Substitutions in a minibinder against a YraN family protein

The target was a YraN family protein from Paracoccaceae, or possibly one domain of it. Its binding site spanned a helix, neighboring strands and loops, with a hydrophobic center between an acidic edge and an arginine.

Target sequence: MSGLVSYLSGLSAEQSVTMHYEARGCRTECQRWRGRHGEIDLITRDGADLVFVEVKKSKDFLRAAERVTRAQVQRIQATIFEFLEAQPNGQLTPFRFDVALVNAKGEMQIIENALAY

Starting minibinder, 63 residues: MSEELKKELEELEERFEEEASEFDERLKEEIGDTADGKHIIRAFQSFRFRAQSLFWKAEDALQ

Structure prediction before any mutation:
């Protein structure tokens, strides 16, 4: 789903991102999953692999690339590892962490495998 | 304090990230077009994610 369609339809940033991954063939596992250490905005599957997605609303994509702080990543890491405990392969489950940036116009940029520094 | 150990940890983390990044690129180039290759690459990326968490925890413990 393009950002223009999402903007015109009034979808939330999180719903827009969810539909983006579904259009690419991913299967939504959970939205707004809450663990003991925090919340994951979207958990989806790309085949057998899990994709954990943090959705960020941003006016400027250049600045948004710098917004994932170390503290935020550590909280997300703990939450991801908690989710993995319940998976059949546990901590050996292959996964990736993405950041989806969405602006007020509904435009979207995906930063795949986002590791903060 | 453990100033020498803290420095050694920071240097190890930096070297790990440099070498892991280079290896990730090699994996993508060599096996990135196969289903098995993509799975292996994802597993390595997961490993890098876990390693980062451990480096940061160790750094925090040495503060």
């Amino acid at each position: 789903m393009s950002g223009l369609v999402s903007y015109l339809s009034g979808l939330s940033a999180e719903q827009s991102v969810t539909m983006h991954y579904e259009a690419r063939g991913c299967r939504t596992e959970c939205q707004r999953w809450r663990g003991r250490h925090g919340e994951i905005d979207l958990i989806t599957r790309d085949g057998a692999d899990l994709v954990f997605v943090e959705v960020k609303k941003s006016k400027d994509f250049l600045r948004a690339a710098e917004r994932v702080t170390r503290a935020q990543v550590q909280r997300i890491q703990a939450t991801i590892f908690e989710f993995l405990e319940a998976q059949p392969n546990g901590q050996l489950t292959p996964f990736r962490f993405d950041v989806a940036l969405v602006n007020a116009k509904g435009e979207m940029q995906i930063i795949e495998n986002a590791l903060a520094y | 304090m453990s100033e020498e150990l803290k420095k050694e940890l920071e240097e190890l983390e930096e070297r790990f990230e440099e070498e892991a990044s280079e290896f990730d690129e090699r994996l993508k180039e060599e096996i990135g077009d196969t289903a098995d290759g993509k799975h292996i690459i994802r597993a390595f990326q997961s490993f890098r994610f876990r390693a980062q968490s451990l480096f940061w925890k160790a750094e925090d413990a040495l503060q």

All structures and outcomes described here were predicted by computation, and none was measured experimentally.

The binder initially met the target mainly through helix 2, which carried the interface positions from 39 to 60, while helix 1 reached target Y117. Each round was compared with the reference, the best design up to that point.

Round 1 made the substitution H39R at a histidine that hydrogen-bonded to target D49 and rested on target P94. It was expected to make little difference, and the starting design remained the reference. The variant could not be placed reliably, so the contacts of the arginine were unknown.

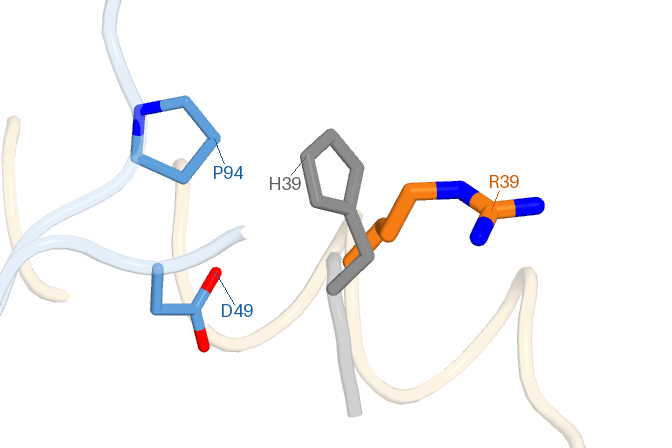
H39R near target D49 and P94, with the old side chain gray, the new one orange and target residues blue. Here and below, any dashes link polar atoms that lie close in one sampled model; the text counts only contacts that most of the models share.

Round 2 combined R42K and F49L. Binder R42 formed salt bridges with target D46 and D49, while F49 sat among target Q77, I80, F81, F95, F97 and L115. The pair was expected to hurt and was dropped. No dependable pose emerged. Leucine may have underfilled the hydrophobic pocket, but its effect could not be separated from that of the lysine.

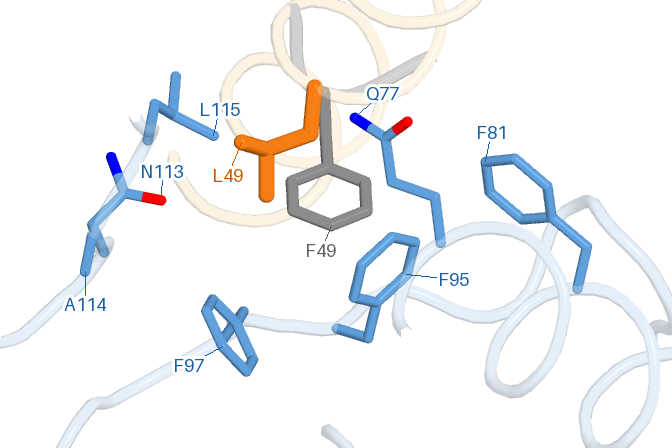
F49L overlaid on the earlier pose, among target F81, F95, F97 and L115.

Round 3 paired Q45N with Q52L. Binder Q45 lay against target N113, and Q52 hydrogen-bonded to target Q77 and the backbone of target A116. Together they were expected to hurt, and neither was kept. The new geometry was uncertain, though a leucine side chain cannot form those hydrogen bonds and asparagine has less reach than glutamine.

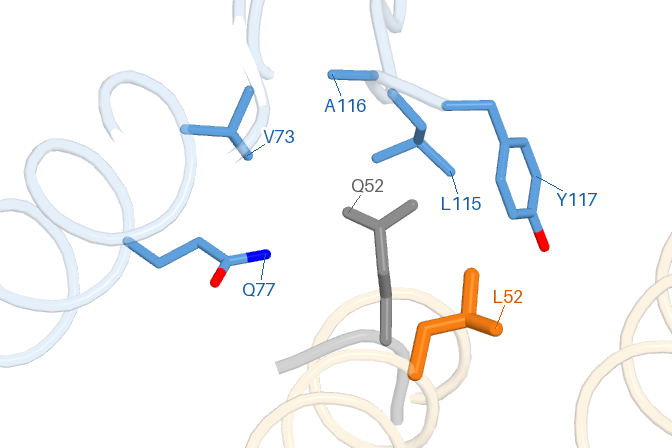
Q52L overlaid on the earlier pose, near target Q77, L115 and A116.

Round 4 introduced R48H and R50H on helix 2. R48 had no persistent partner, whereas R50 touched target F81 and Q91 and hydrogen-bonded to the latter's backbone. The change was expected to help, and both histidines entered the reference. H48 now met target A116 and H50 preserved the arginine's contacts, although binder Q52 lost its bond to the A116 backbone. Compact, mostly neutral rings may have suited these largely nonpolar surroundings better than long cations, but neither substitution was tested alone.

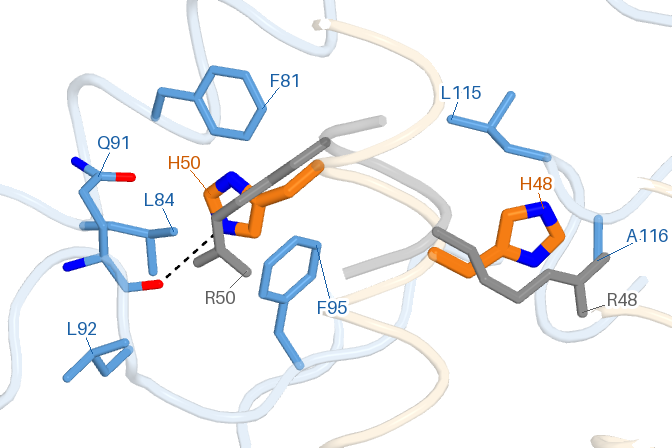
R48H and R50H with target F81, Q91, L115 and A116.

In round 5, S21K replaced a helix 1 serine that made no lasting contact with the target. It was expected neither to help nor to hurt and was not adopted. The lysine reached target Y117, and binder R42 gained packing against target D46 and a salt bridge to target D49, so added contacts did not by themselves bring a benefit.

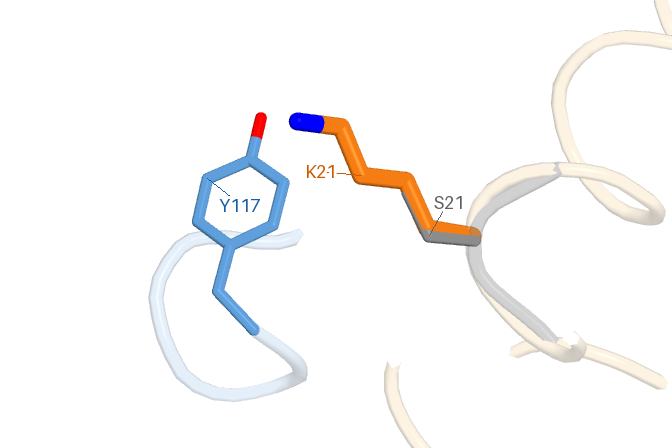
S21K beside target Y117.

Round 6 tested F49Q, replacing the ring seated among target I80, F81, F95, F97 and L115. This was expected to hurt greatly, and phenylalanine stayed. The binder's position became uncertain, probably because a polar amide is costly to bury and a poor substitute for aromatic packing.

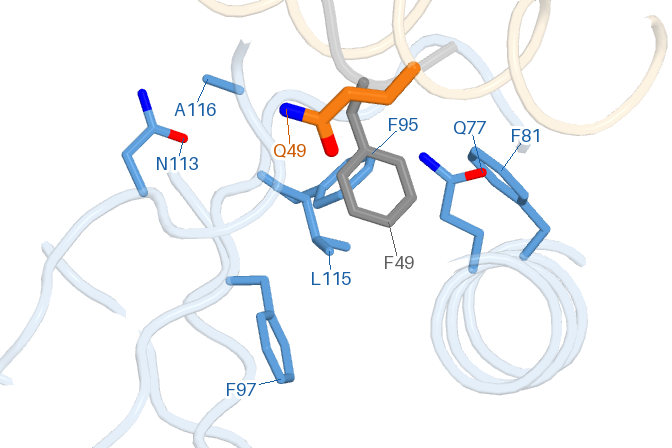
F49Q among target Q77, F81, F95, F97 and L115.

Round 7 shortened a helix 1 side chain with E17D. E17 had touched target Y117 in the starting design but had no stable contact in the reference. The substitution was expected to hurt severely and was discarded. It yielded no trustworthy pose, and the reference's contacts did not explain so large an effect.

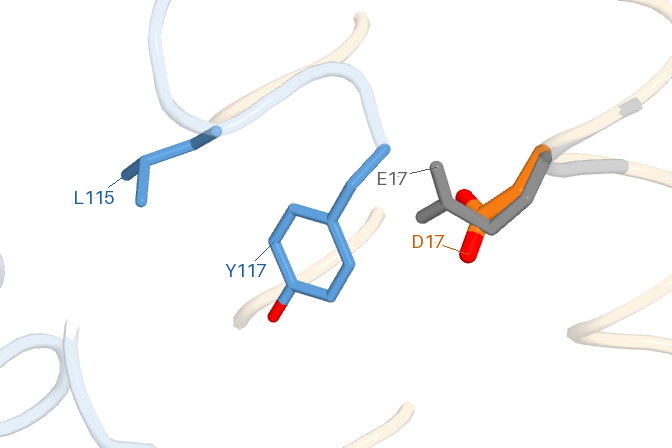
E17D overlaid on the earlier pose, near target L115 and Y117.

Round 8 joined R42K with S46I. Binder R42 made a salt bridge to target D46, and binder S46 lay against target P94 and F95. The combination was expected to hurt badly and was rejected. The complex was not modelled with confidence. A branched isoleucine may have crowded the serine's space, although the lysine could also have contributed.

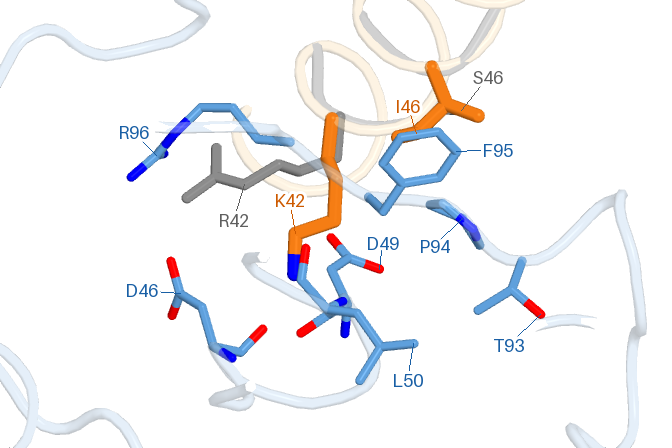
R42K and S46I overlaid on the earlier pose, with target D46, D49, P94 and F95.

Round 9 made S46W and H48I, changing the serine beside target P94 and F95 and the histidine on target A116. These were expected to hurt greatly, leaving the reference unchanged. No new contacts could be assigned. Tryptophan was plausibly too bulky for this close approach, but its share of the loss was unknown.

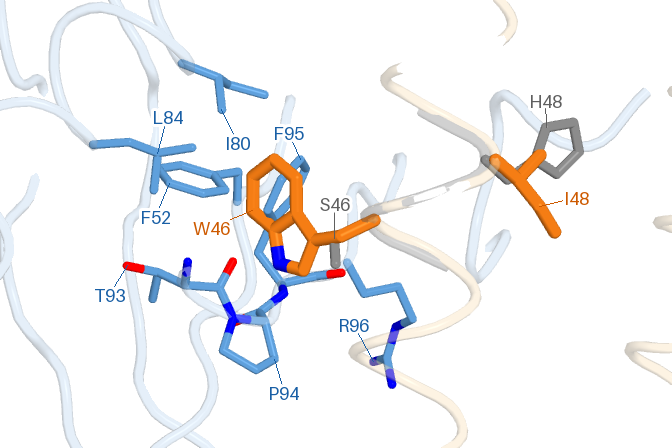
S46W and H48I overlaid on the earlier pose, with target L84, P94 and F95.

Round 10 enlarged two side chains through F49W and D60E. F49 occupied the hydrophobic pocket, and D60 formed a salt bridge with target R70. The pair was expected to hurt severely and was set aside. The variant lacked a reliable pose. Because glutamate preserved the charge, an oversized indole in the pocket seemed the likelier, though unproven, cause.

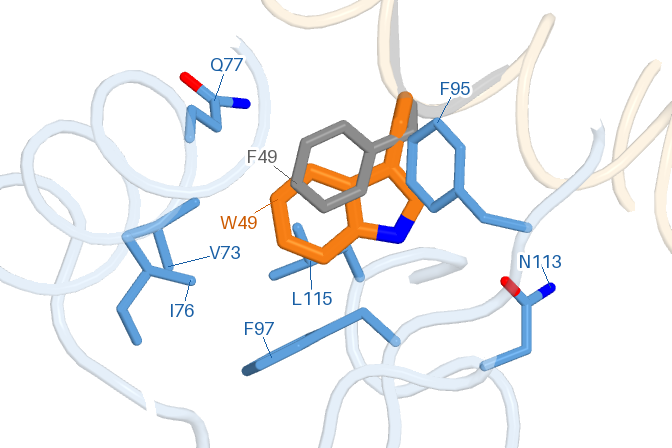
F49W overlaid on the earlier pose, among target Q77, F95, F97 and L115.

In round 11, Q45E placed a charge where glutamine had rested against target R96 and N113. It was expected to hurt substantially, so Q45 was retained. A nearby arginine might seem to invite an acid, but a partly buried carboxylate is costly to strip of water and lacks the amide's hydrogen-bond donor. Without a dependable structure, that explanation remained tentative.

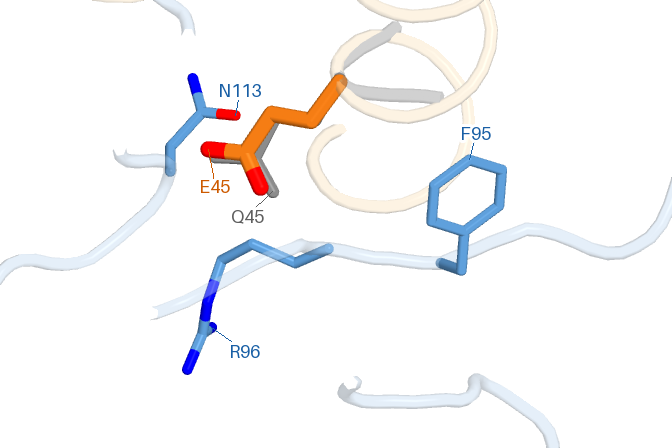
Q45E overlaid on the earlier pose, near target F95, R96 and N113.

Round 12 tested W56M. The tryptophan covered R70, V73 and Q74 on the target helix and made a backbone hydrogen bond to R70. The substitution was expected to help and was carried forward. Methionine kept all the same partners, so the contacts alone did not explain the gain. Its flexible, nonpolar chain may have fitted the helix surface more easily than a rigid indole.

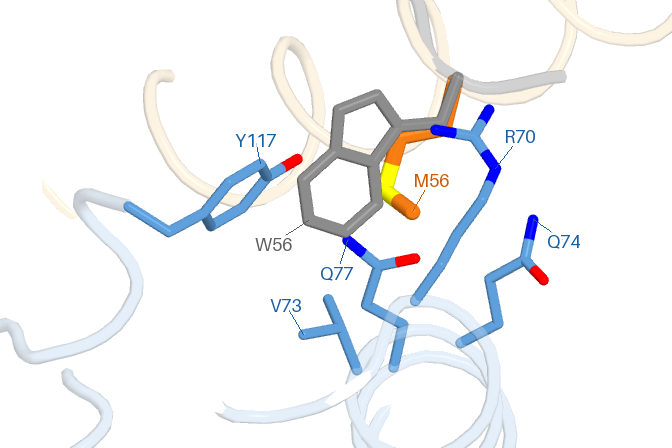
W56M against target R70, V73 and Q74.

Round 13 applied D24E to a helix 1 aspartate that only grazed target N113. No appreciable change was expected, and D24 stayed. The longer glutamate formed a hydrogen bond to N113, which perhaps offered little over hydrogen bonding to water.

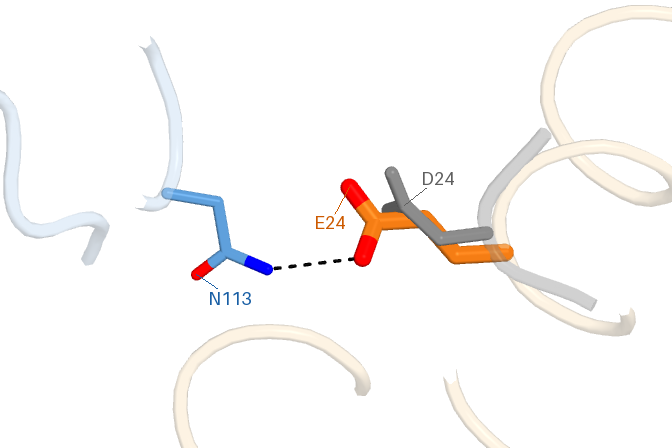
D24E beside target N113.

Round 14 combined H39Q with the reversion M56W. H39 engaged target D49 and P94, and M56 lay on target R70, V73 and Q74. The pair was expected to hurt greatly and was not kept. Its pose was unresolved. Restoring tryptophan presumably gave up the gain of round 12, and losing the histidine ring may have added to the cost.

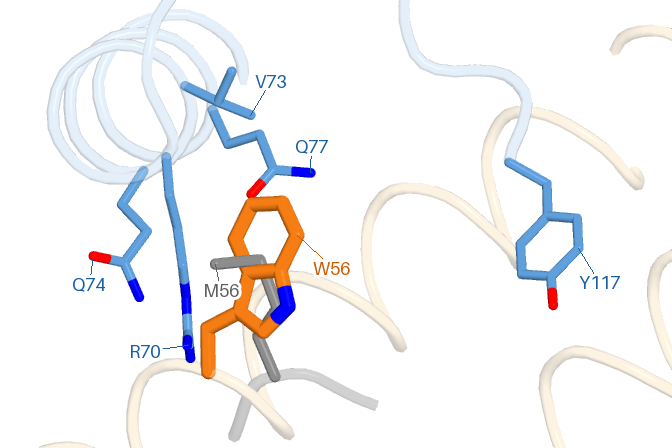
M56W with target R70, V73 and Q74.

Round 15 examined Q52L alone, at a glutamine that now hydrogen-bonded to the backbone of target L115. It was expected to hurt severely, and the reference stood. Although the leucine could not be located reliably, this result and round 3 both suggested that the position needed a polar group to pair with the target's backbone.

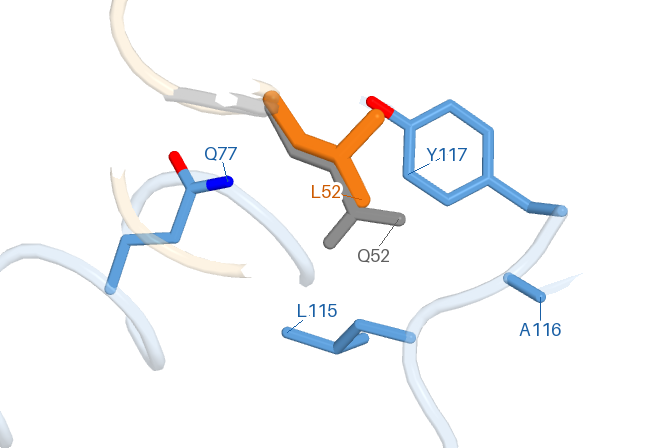
Q52L overlaid on the earlier pose, near target Q77, L115, A116 and Y117.

Round 16 introduced E13S and R42S. E13, on helix 1, brushed target Y117. R42 formed a salt bridge to target D46 and touched target D49 and the similarly charged R96. The substitutions were expected to hurt and were dropped. S13 had no regular partner, while S42 hydrogen-bonded to target D49 but no longer reached D46 or R96. Binder Q52 gained a bond to target Q77, and binder Q45 lost contact with target R96. Serine may have been too short to span this patch, though the effect of E13S was not separated.

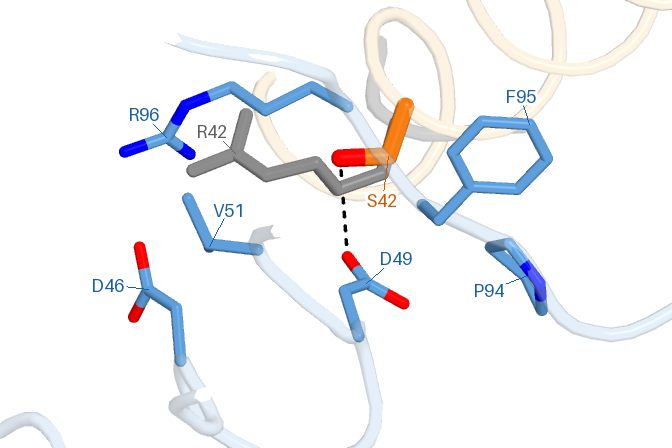
R42S with target D46, D49 and R96.

Round 17 paired S46Q with H50L. Binder S46 sat against target P94 and F95, sharing a backbone-to-backbone hydrogen bond with F95, while H50 touched target F81 and bonded to the backbone of target Q91. The pair was expected to hurt badly and was rejected. No credible pose was obtained. Crowding at position 46 would fit rounds 8 and 9, but leucine also removed a polar side chain next to the target loop.

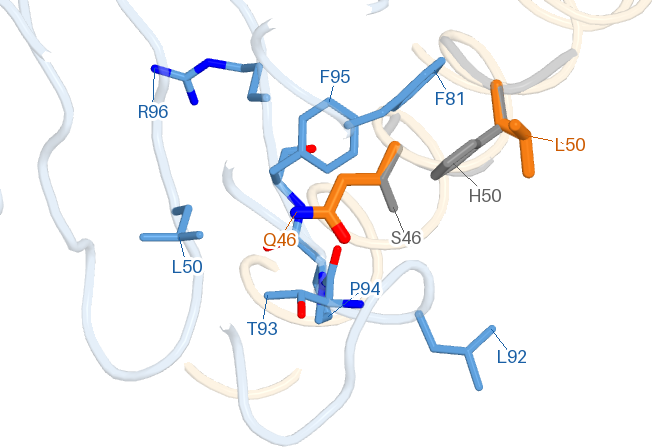
S46Q and H50L overlaid on the earlier pose, with target F81, P94 and F95.

Round 18 placed two lysines on helix 1 through E13K and S21K. E13 made only glancing contact with target Y117, and S21 had no consistent partner. The change was expected to help and became the reference. K13 made no sustained contact, while binder K21, D24 and H48 all met target Y117. Binder R42 shifted its packing from target R96 to D46. Since S21K alone had been neutral in an earlier reference, the gain may have depended on E13K or on the combination, perhaps through reduced repulsion along the glutamate-rich helix.

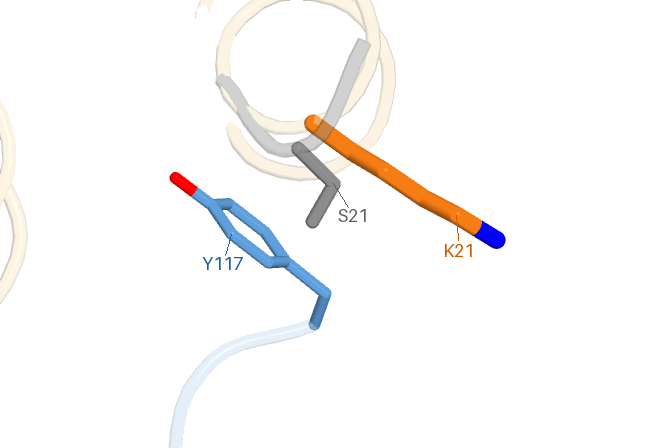
S21K next to target Y117.

Round 19 tested R42Y. The arginine formed salt bridges with target D46 and D49 but lay close to the positive charge of target R96. The substitution was expected to help and was kept. Tyrosine hydrogen-bonded to target D46 and R96 and packed against both, as well as target D49, V51, P94 and F95. Binder K38 gained a salt bridge to target D46, while binder D24 and H48 left target Y117 and H50 stopped packing against target Q91. The neutral ring probably relieved charge repulsion while covering a mixed polar and nonpolar surface that serine could not span.

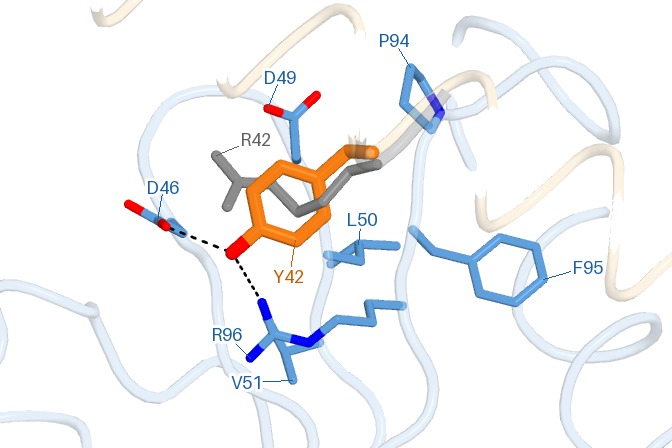
R42Y among target D46, D49, V51, P94, F95 and R96.

The best design overall came from round 19 and carried E13K, S21K, R42Y, R48H, R50H and W56M. Together these were expected to help greatly relative to the start, and the interface was predicted with confidence.

Final sequence: MSEELKKELEELKERFEEEAKEFDERLKEEIGDTADGKHIIYAFQSFHFHAQSLFMKAEDALQ

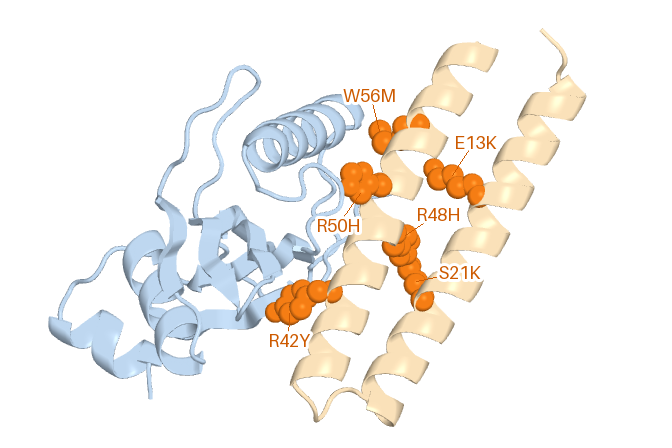
The final complex, with the target pale blue, the binder pale orange and side chains that differ from the start as orange spheres.

The predictions favored a helix that seated F49 in the target's hydrophobic pocket, flanked by a small S46 against target P94 and F95 and by neutral glutamines at 45 and 52. At one end, they preferred tyrosine at 42, linking target D46 and R96, with binder K38 and H39 meeting the target's aspartates. At the other, they preferred methionine to tryptophan at 56, while binder E59 and D60 paired with target R70. Histidines at 48 and 50 and lysines at 13 and 21 were supported only as pairs. Glutamate was favored at 17, where it hydrogen-bonded to target Y117 in the final model.

The clearest changes to avoid were a polar amide at 49, an acid at 45, leucine at 52 and a shortened acid at 17. Larger residues at 46, leucine or tryptophan at 49, and lysine or serine at 42 were also disfavored, although each was tested only alongside another substitution.